# Reading a minibinder interface on a bacterial GNAT acetyltransferase

The surface this binder covers lies where the target's N-terminal segment meets the ends of two helices and their adjoining loops. The target is a bacterial acetyltransferase of the GNAT family, and the 80-residue minibinder faces it with its first and third helices. All structures and binding outcomes here come from computation, not measurement.

Target sequence: MFKLETPRLVLREMTEDDAPLMLAVLNDPDFLRNVGDRGVRNEEDARRYIIDGPIAAYKRQNFGMYKVELKDGKPIGLCGLVKRDGLDDVDIGFALLPDFRSQGYALEAAEAVMQFARDVVGLKRVVAIAQPANLPSVQLLEKLGMQQERKIQLPNDDEELLLMAWESDQA

Starting binder sequence: MSRSFRRRLALLEARVEARGDPKLVEIAERFRRLVEEYGGDSEESQNFLVRFFRGLMSDEPVEDLAEAFEEFVEALREKQ

Modelled complex:
Amino acid sequence: MFKLETPRLVLREMTEDDAPLMLAVLNDPDFLRNVGDRGVRNEEDARRYIIDGPIAAYKRQNFGMYKVELKDGKPIGLCGLVKRDGLDDVDIGFALLPDFRSQGYALEAAEAVMQFARDVVGLKRVVAIAQPANLPSVQLLEKLGMQQERKIQLPNDDEELLLMAWESDQA
Amino acid sequence: MSRSFRRRLALLEARVEARGDPKLVEIAERFRRLVEEYGGDSEESQNFLVRFFRGLMSDEPVEDLAEAFEEFVEALREKQ
Repeated sequence: MFKLETPRLVLREMTEDDAPLMLAVLNDPDFLRNVGDRGVRNEEDARRYIIDGPIAAYKRQNFGMYKVELKDGKPIGLCGLVKRDGLDDVDIGFALLPDFRSQGYALEAAEAVMQFARDVVGLKRVVAIAQPANLPSVQLLEKLGMQQERKIQLPNDDEELLLMAWESDQA
Repeated sequence: MSRSFRRRLALLEARVEARGDPKLVEIAERFRRLVEEYGGDSEESQNFLVRFFRGLMSDEPVEDLAEAFEEFVEALREKQ
């Protein structure tokens, strides 16, 4: 099965069996505050969300949002690449369950995803969006080599967000 | 072929070498020759590079990767 390995983590493609993880992440208070409400209320909603989002993305484009696990298989969150409406470029996203934050796991996972994006997928540009006041996320994105580019608003959302980007030096 | 594609192909070849499977080495060598002959990183070549890399990362059976390679070769011939 597809995987990205790091010293402490394994990132894997999601399956329908990951509905409990998806439900927990999408309804975490920090996710709701920082990212928004995706309308996923139960495991059946979460399975449908996984089928229509990540699973479809893997088939369509060979990358997507991955589940993040400790080496013993314990799921701790999500990290991956998304092509969303309203942005021209692929963006990186991550969200960990509360007990696994502030231990360097998000950066470790995101670094692996960025390397996969560059080395396997061959992306020459990856972006991220974050609330400007979310300093931990902005700082993490800067550690990934991203630079602040501009403020943006997504369709049907008057919240001002910070667009950050990494671009390849190779022509 | 672009510098980016050349770098990614080299990374793929290193992973193939680490697996130590002669069939995978042969496929990688044939792939490089085709890419060099046809002048680079066409859509077909990009797609197969990603497909092969992902197959290695998934421990996919060699037979499936060989089949995917032959499909790539056929796609190149049909462009002629």

Mutations are always in the binder. Each design is made from, and compared with, the best one so far, called the incumbent.

## Design 1: R8D

R8, in helix 1, rests against target D119 and G122 and hydrogen-bonds to the backbone of V120 and V121. With aspartate there, predicted affinity decreases sharply. No reliable binding pose emerges. Arginine probably caps the carbonyls exposed at the end of the target helix, which a short, negative side chain would repel.

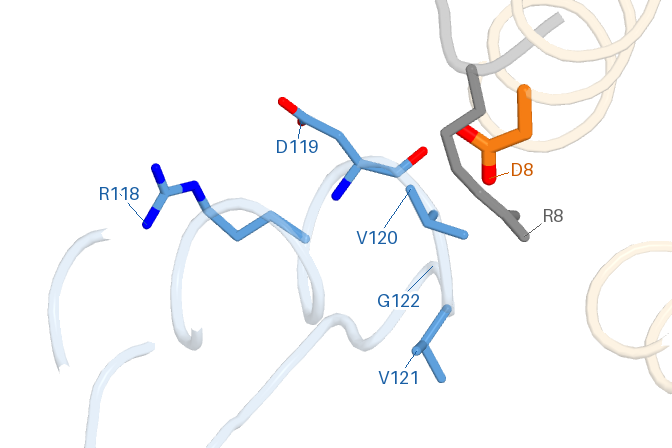
R8D beside target residues R118 to G122, with the old side chain gray, the new one orange and the target's residues blue. The close-ups each come from a single predicted structure, whose polar contacts are dashed; the text counts only contacts that most of the models share.

## Design 2: R8K+F53Q

Here R8 changes together with F53, which lies against target V120 from helix 3. The pair is predicted to bind far worse, and its placement is uncertain. Lysine keeps the charge without arginine's broad hydrogen-bonding head, while glutamine makes a hydrophobic contact polar. Either could be responsible.

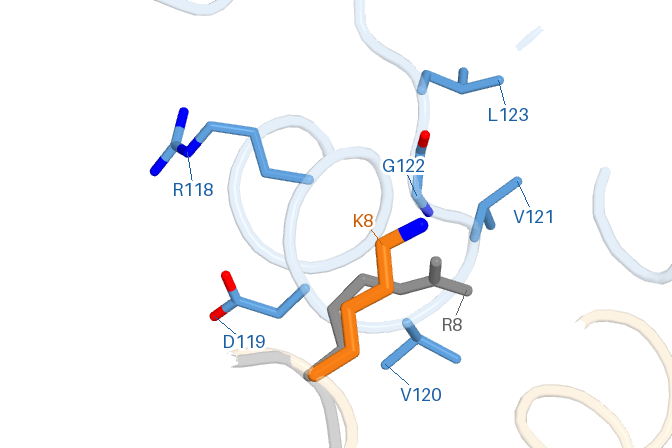
R8K near target residues R118 to L123, with the variant laid onto the earlier design's pose.

## Design 3: R7M

R7, in helix 1, forms a salt bridge with target D119 and a hydrogen bond to the R118 backbone. Computed binding goes up, and this design becomes the incumbent. M7 has no lasting contact with the target, and binder V50 loses touch with V120, so the contacts do not explain the gain.

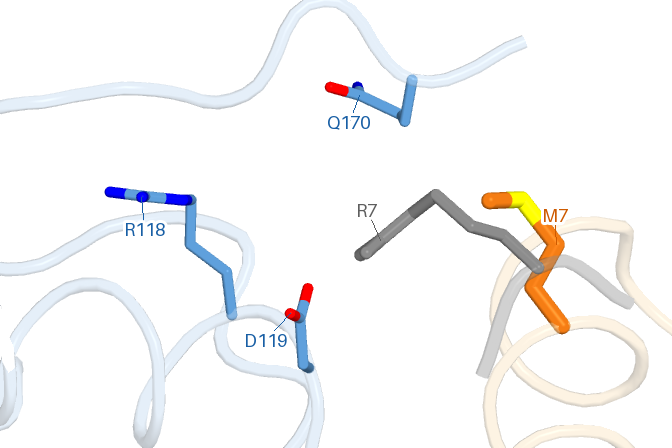
R7M with target R118, D119 and Q170.

## Design 4: R8A

Alanine replaces the arginine that bonds to the target backbone at V120 and V121. The predicted effect is strongly negative, leaving no dependable pose. Alanine brings no opposing charge, so simply losing arginine's reach and hydrogen bonds seems enough to do the damage.

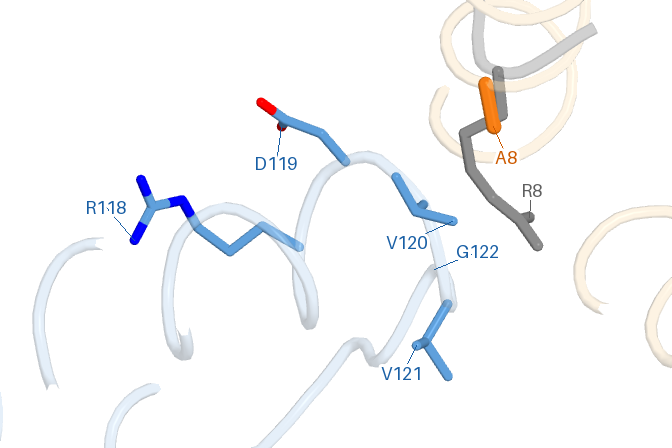
R8A with target residues R118 to G122.

## Design 5: L11K+S58D

L11, in helix 1, leans on target D119. S58, in helix 3, touches target M1 and F2 and hydrogen-bonds to their backbone. Predicted binding is much weaker, and the binder cannot be placed with confidence. Both mutations put charge into close contacts, and their effects cannot be separated.

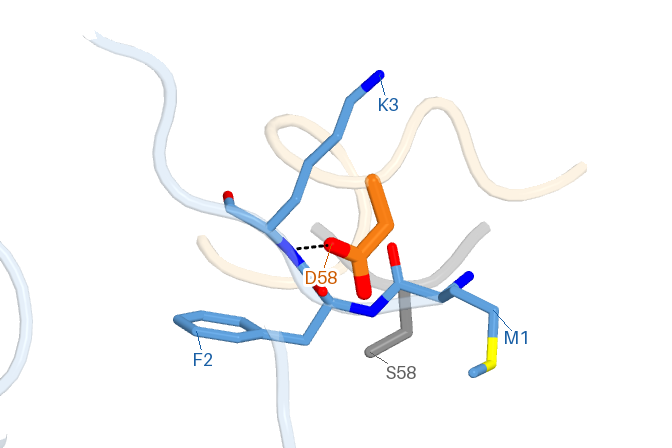
S58D beside target M1, F2 and K3.

## Design 6: M57A+S58R

M57, in helix 3, nestles against target F2 and F116 and makes a backbone hydrogen bond with K3, while S58 holds M1 and F2. Computed binding goes down steeply, with no convincing pose. Alanine may leave the aromatic patch uncovered, or arginine may crowd the target's N-terminus.

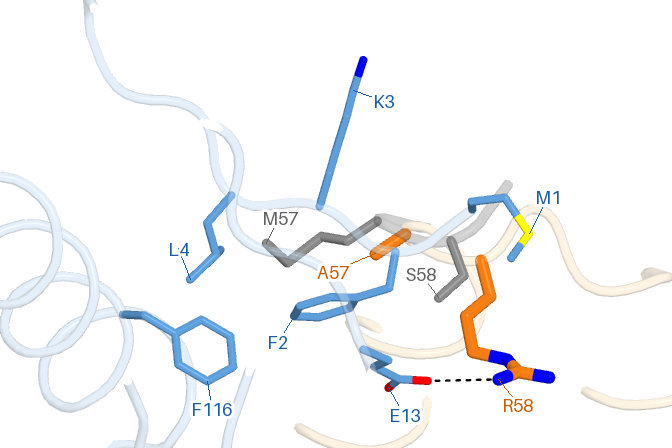
M57A+S58R with target M1 to L4, E13 and F116.

## Design 7: S4N

S4, near the start of helix 1, makes no steady contact with the target. Predicted affinity increases, and S4N joins R7M in the incumbent. N4 reaches target K124. Its slightly longer, still polar side chain plausibly extends the interface along an exposed edge.

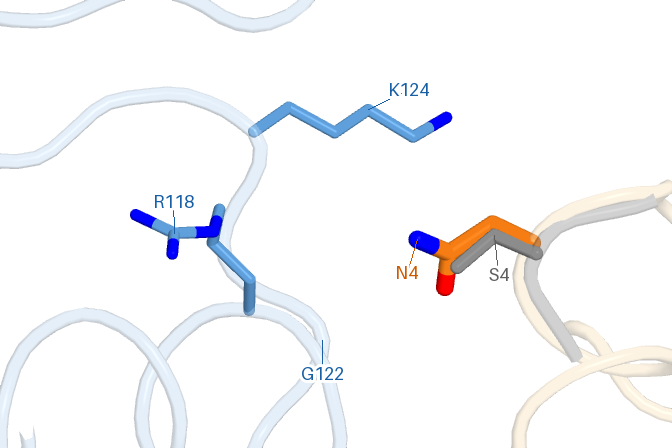
S4N near target R118, G122 and K124.

## Design 8: L11H+F53L

L11 and F53 sit against neighboring target residues, D119 and V120. This design is predicted to bind much worse. H11 loses the contact, whereas L53 still meets V120. Binder M57 also comes against V120 and loses its backbone bond to K3. The gap at position 11 or the smaller side chain at 53 could each be the cause.

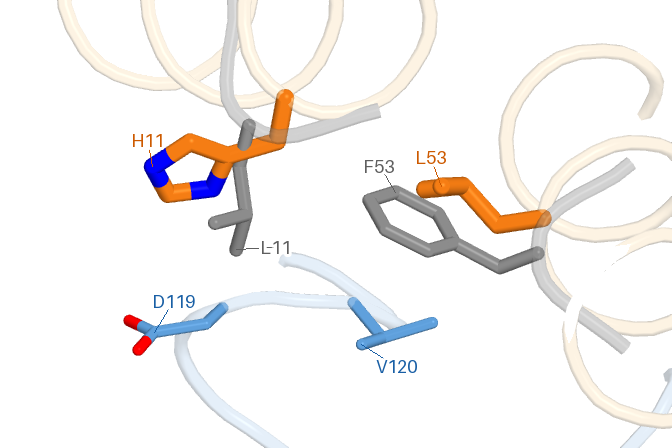
L11H+F53L with target D119 and V120.

## Design 9: R51H

In the incumbent, R51 of helix 3 lies along target N62. The predicted effect is negative and large. H51 only grazes N62, and binder S58 loses its hydrogen bond to the F2 backbone, although R54 gains contact with F2. Histidine may be too short to support this side of the helix.

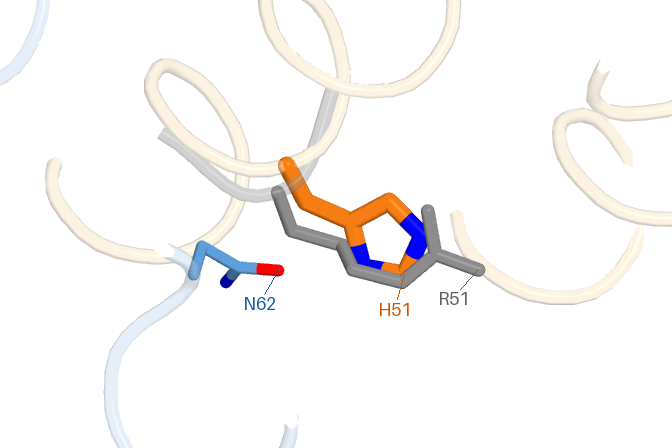
R51H beside target N62.

## Design 10: R8L

Leucine takes the place of R8, which touches target D119 and G122 and bonds to the backbone between them. Computed binding falls a long way, and no trustworthy pose remains. Hydrophobic bulk apparently cannot stand in for hydrogen-bond donors here.

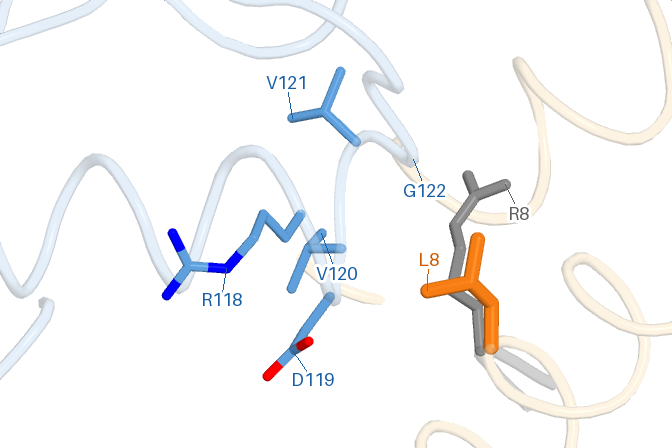
R8L near target residues R118 to G122, with the variant laid onto the earlier design's pose.

## Design 11: F53S

F53, which covers target V120, changes on its own. Predicted binding is far weaker, with no well-defined pose. A small polar side chain would leave the valine exposed and might also loosen the binder's own helix packing.

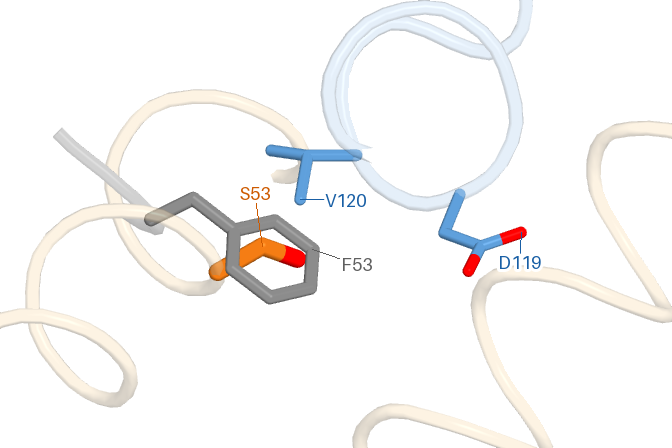
F53S with target D119 and V120.

## Design 12: V50S+S58A

V50, in helix 3, touches target N62, and S58 lies against F2 and bonds to the backbone of M1 and F2. Predicted affinity decreases greatly, and the pose is unresolved. One mutation gives up nonpolar surface and the other a hydroxyl group, and either loss could matter.

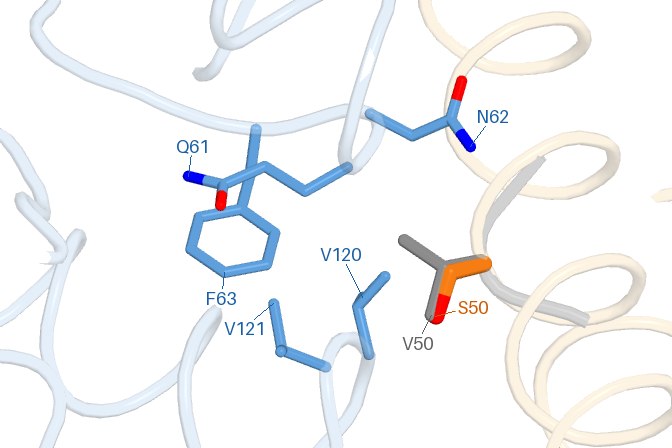
V50S near target Q61, N62, F63, V120 and V121, with the variant laid onto the earlier design's pose.

## Design 13: R54V

R54, in helix 3, forms a salt bridge with target E13, touches Y58 and N62, and hydrogen-bonds to N62 and the Y58 backbone. Computed binding is essentially unchanged, so the incumbent stays. V54 settles against F2, N62 and F116, while binder M57 picks up V120 and loses its bond to K3. Hydrophobic packing seems to offset the lost polar network.

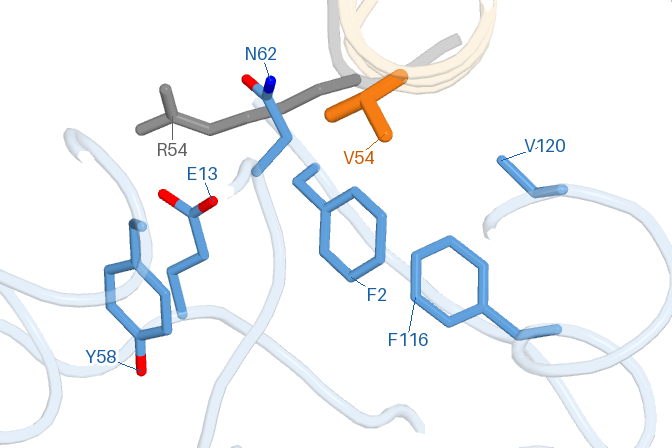
R54V among target F2, E13, Y58, N62, F116 and V120.

## Design 14: M7R+R54V

M7 has no steady target contact, and R54 engages target E13, Y58 and N62. The combination is predicted to bind better and becomes the incumbent, keeping N4.

R7 regains the D119 salt bridge and the bond to the R118 backbone. V54 and M57 pack as in design 13, and the bonds from M57 to K3 and from S58 to F2 are lost. Only position 7 differs from design 13, so arginine appears to help here, although removing it helped in design 3. Its value seems to depend on the rest of the binder.

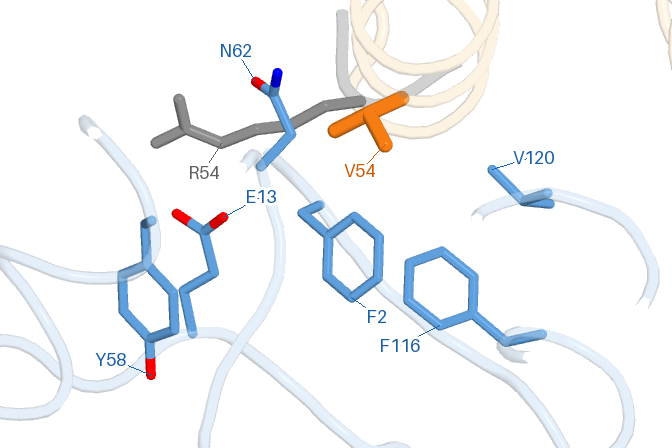
R54V among target F2, E13, Y58, N62, F116 and V120.

## Design 15: N4Y

N4 touches target K124 at the rim of the interface. With tyrosine, predicted binding is weaker. Y4 meets Q170 instead, and binder R7 loses its bond to the R118 backbone, while R8 gains one to the D119 backbone. The large ring may nudge helix 1 out of its favored position.

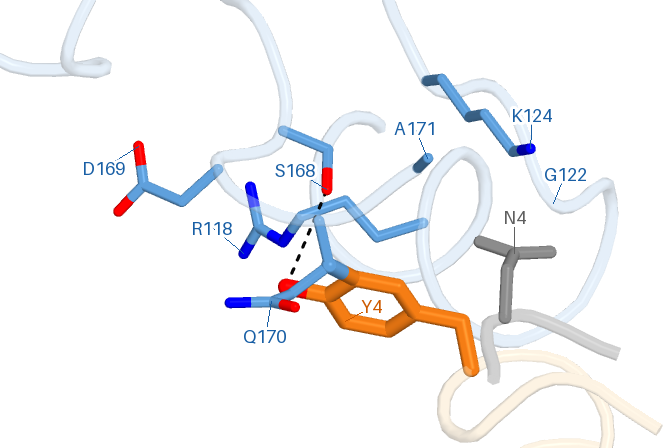
N4Y with target R118, G122, K124 and S168 to A171.

## Design 16: R8Y

Tyrosine replaces R8 and its hydrogen bonds to the target backbone at V120 and V121. Predicted affinity decreases drastically, and no credible pose is found. A lone hydroxyl on a rigid ring probably cannot imitate arginine's charged, flexible reach.

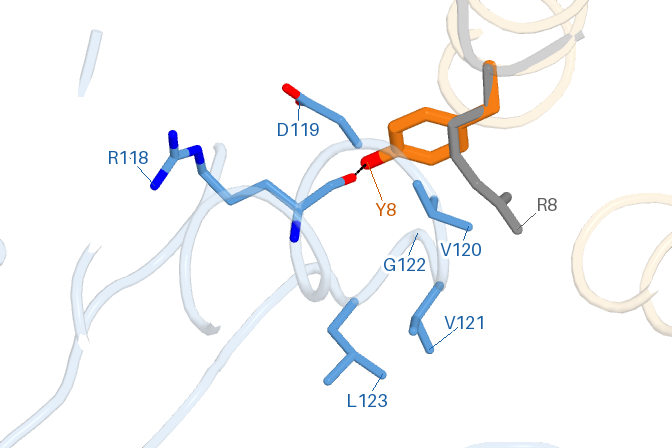
R8Y with target residues R118 to L123.

## Design 17: R3L

R3, at the start of helix 1, has no persistent target contact. The predicted effect is neutral, and the mutation is not kept. L3 merely brushes target Q170 and A171, presumably burying too little surface to matter.

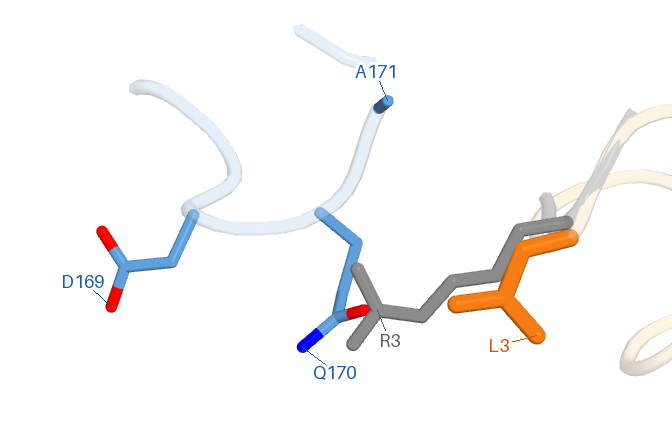
R3L near target D169, Q170 and A171.

## Design 18: L11F+F53R

L11 rests on target D119, and F53 on V120. Computed binding goes down by a wide margin. F11 makes no steady contact, though R53 still touches V120. Binder R7 loses its bonds to R118 and D119, and R8 comes away from D119, while S58 regains its bond to F2. Helix 1 appears to be dislodged, but neither mutation can be singled out.

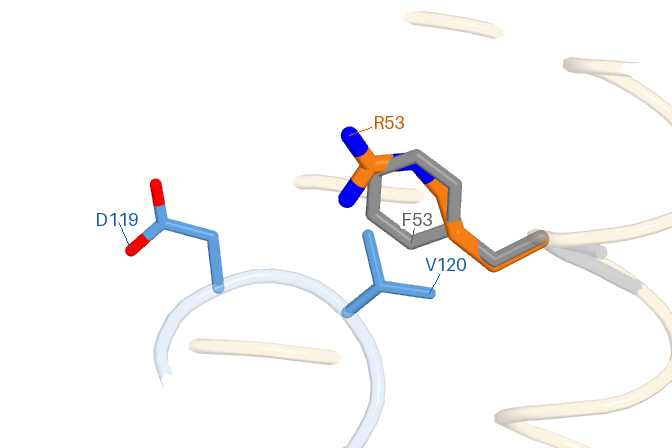
F53R with target D119 and V120.

## The resulting binder

Design 14 is the best overall. It differs from the start by S4N+R54V and is predicted to bind far better, with a confidently modelled interface.

Final binder sequence: MSRNFRRRLALLEARVEARGDPKLVEIAERFRRLVEEYGGDSEESQNFLVRFFVGLMSDEPVEDLAEAFEEFVEALREKQ

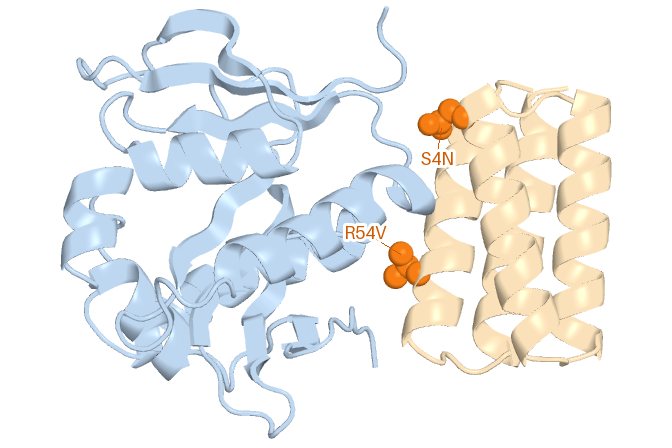
The whole final complex, with the target pale blue, the binder pale orange and the side chains that differ from the start as orange spheres.

## What this target wants

On helix 1, the predictions most clearly favor arginine at position 8, bonded to the target backbone at V120 and V121. Acidic, small, aliphatic and aromatic replacements all fare badly. They also favor a modest polar residue at position 4, asparagine rather than tyrosine, beside target K124. R7 pairs with target D119 and is preferred in the final context, while position 3 seems to matter little.

On helix 3, the predictions favor hydrophobic cover for target F2, F116 and V120, supplied by F53, V54 and M57, although valine at 54 brings no gain alone. Avoid a small polar residue at 53, and keep the long arginine at 51 rather than histidine.

L11, V50, M57 and S58 change only in paired mutations, so their individual requirements remain uncertain. All those designs are predicted to bind far worse, which argues for keeping the nonpolar side chains at 11, 50 and 57 and the small hydroxyl at 58 beside the target's N-terminus.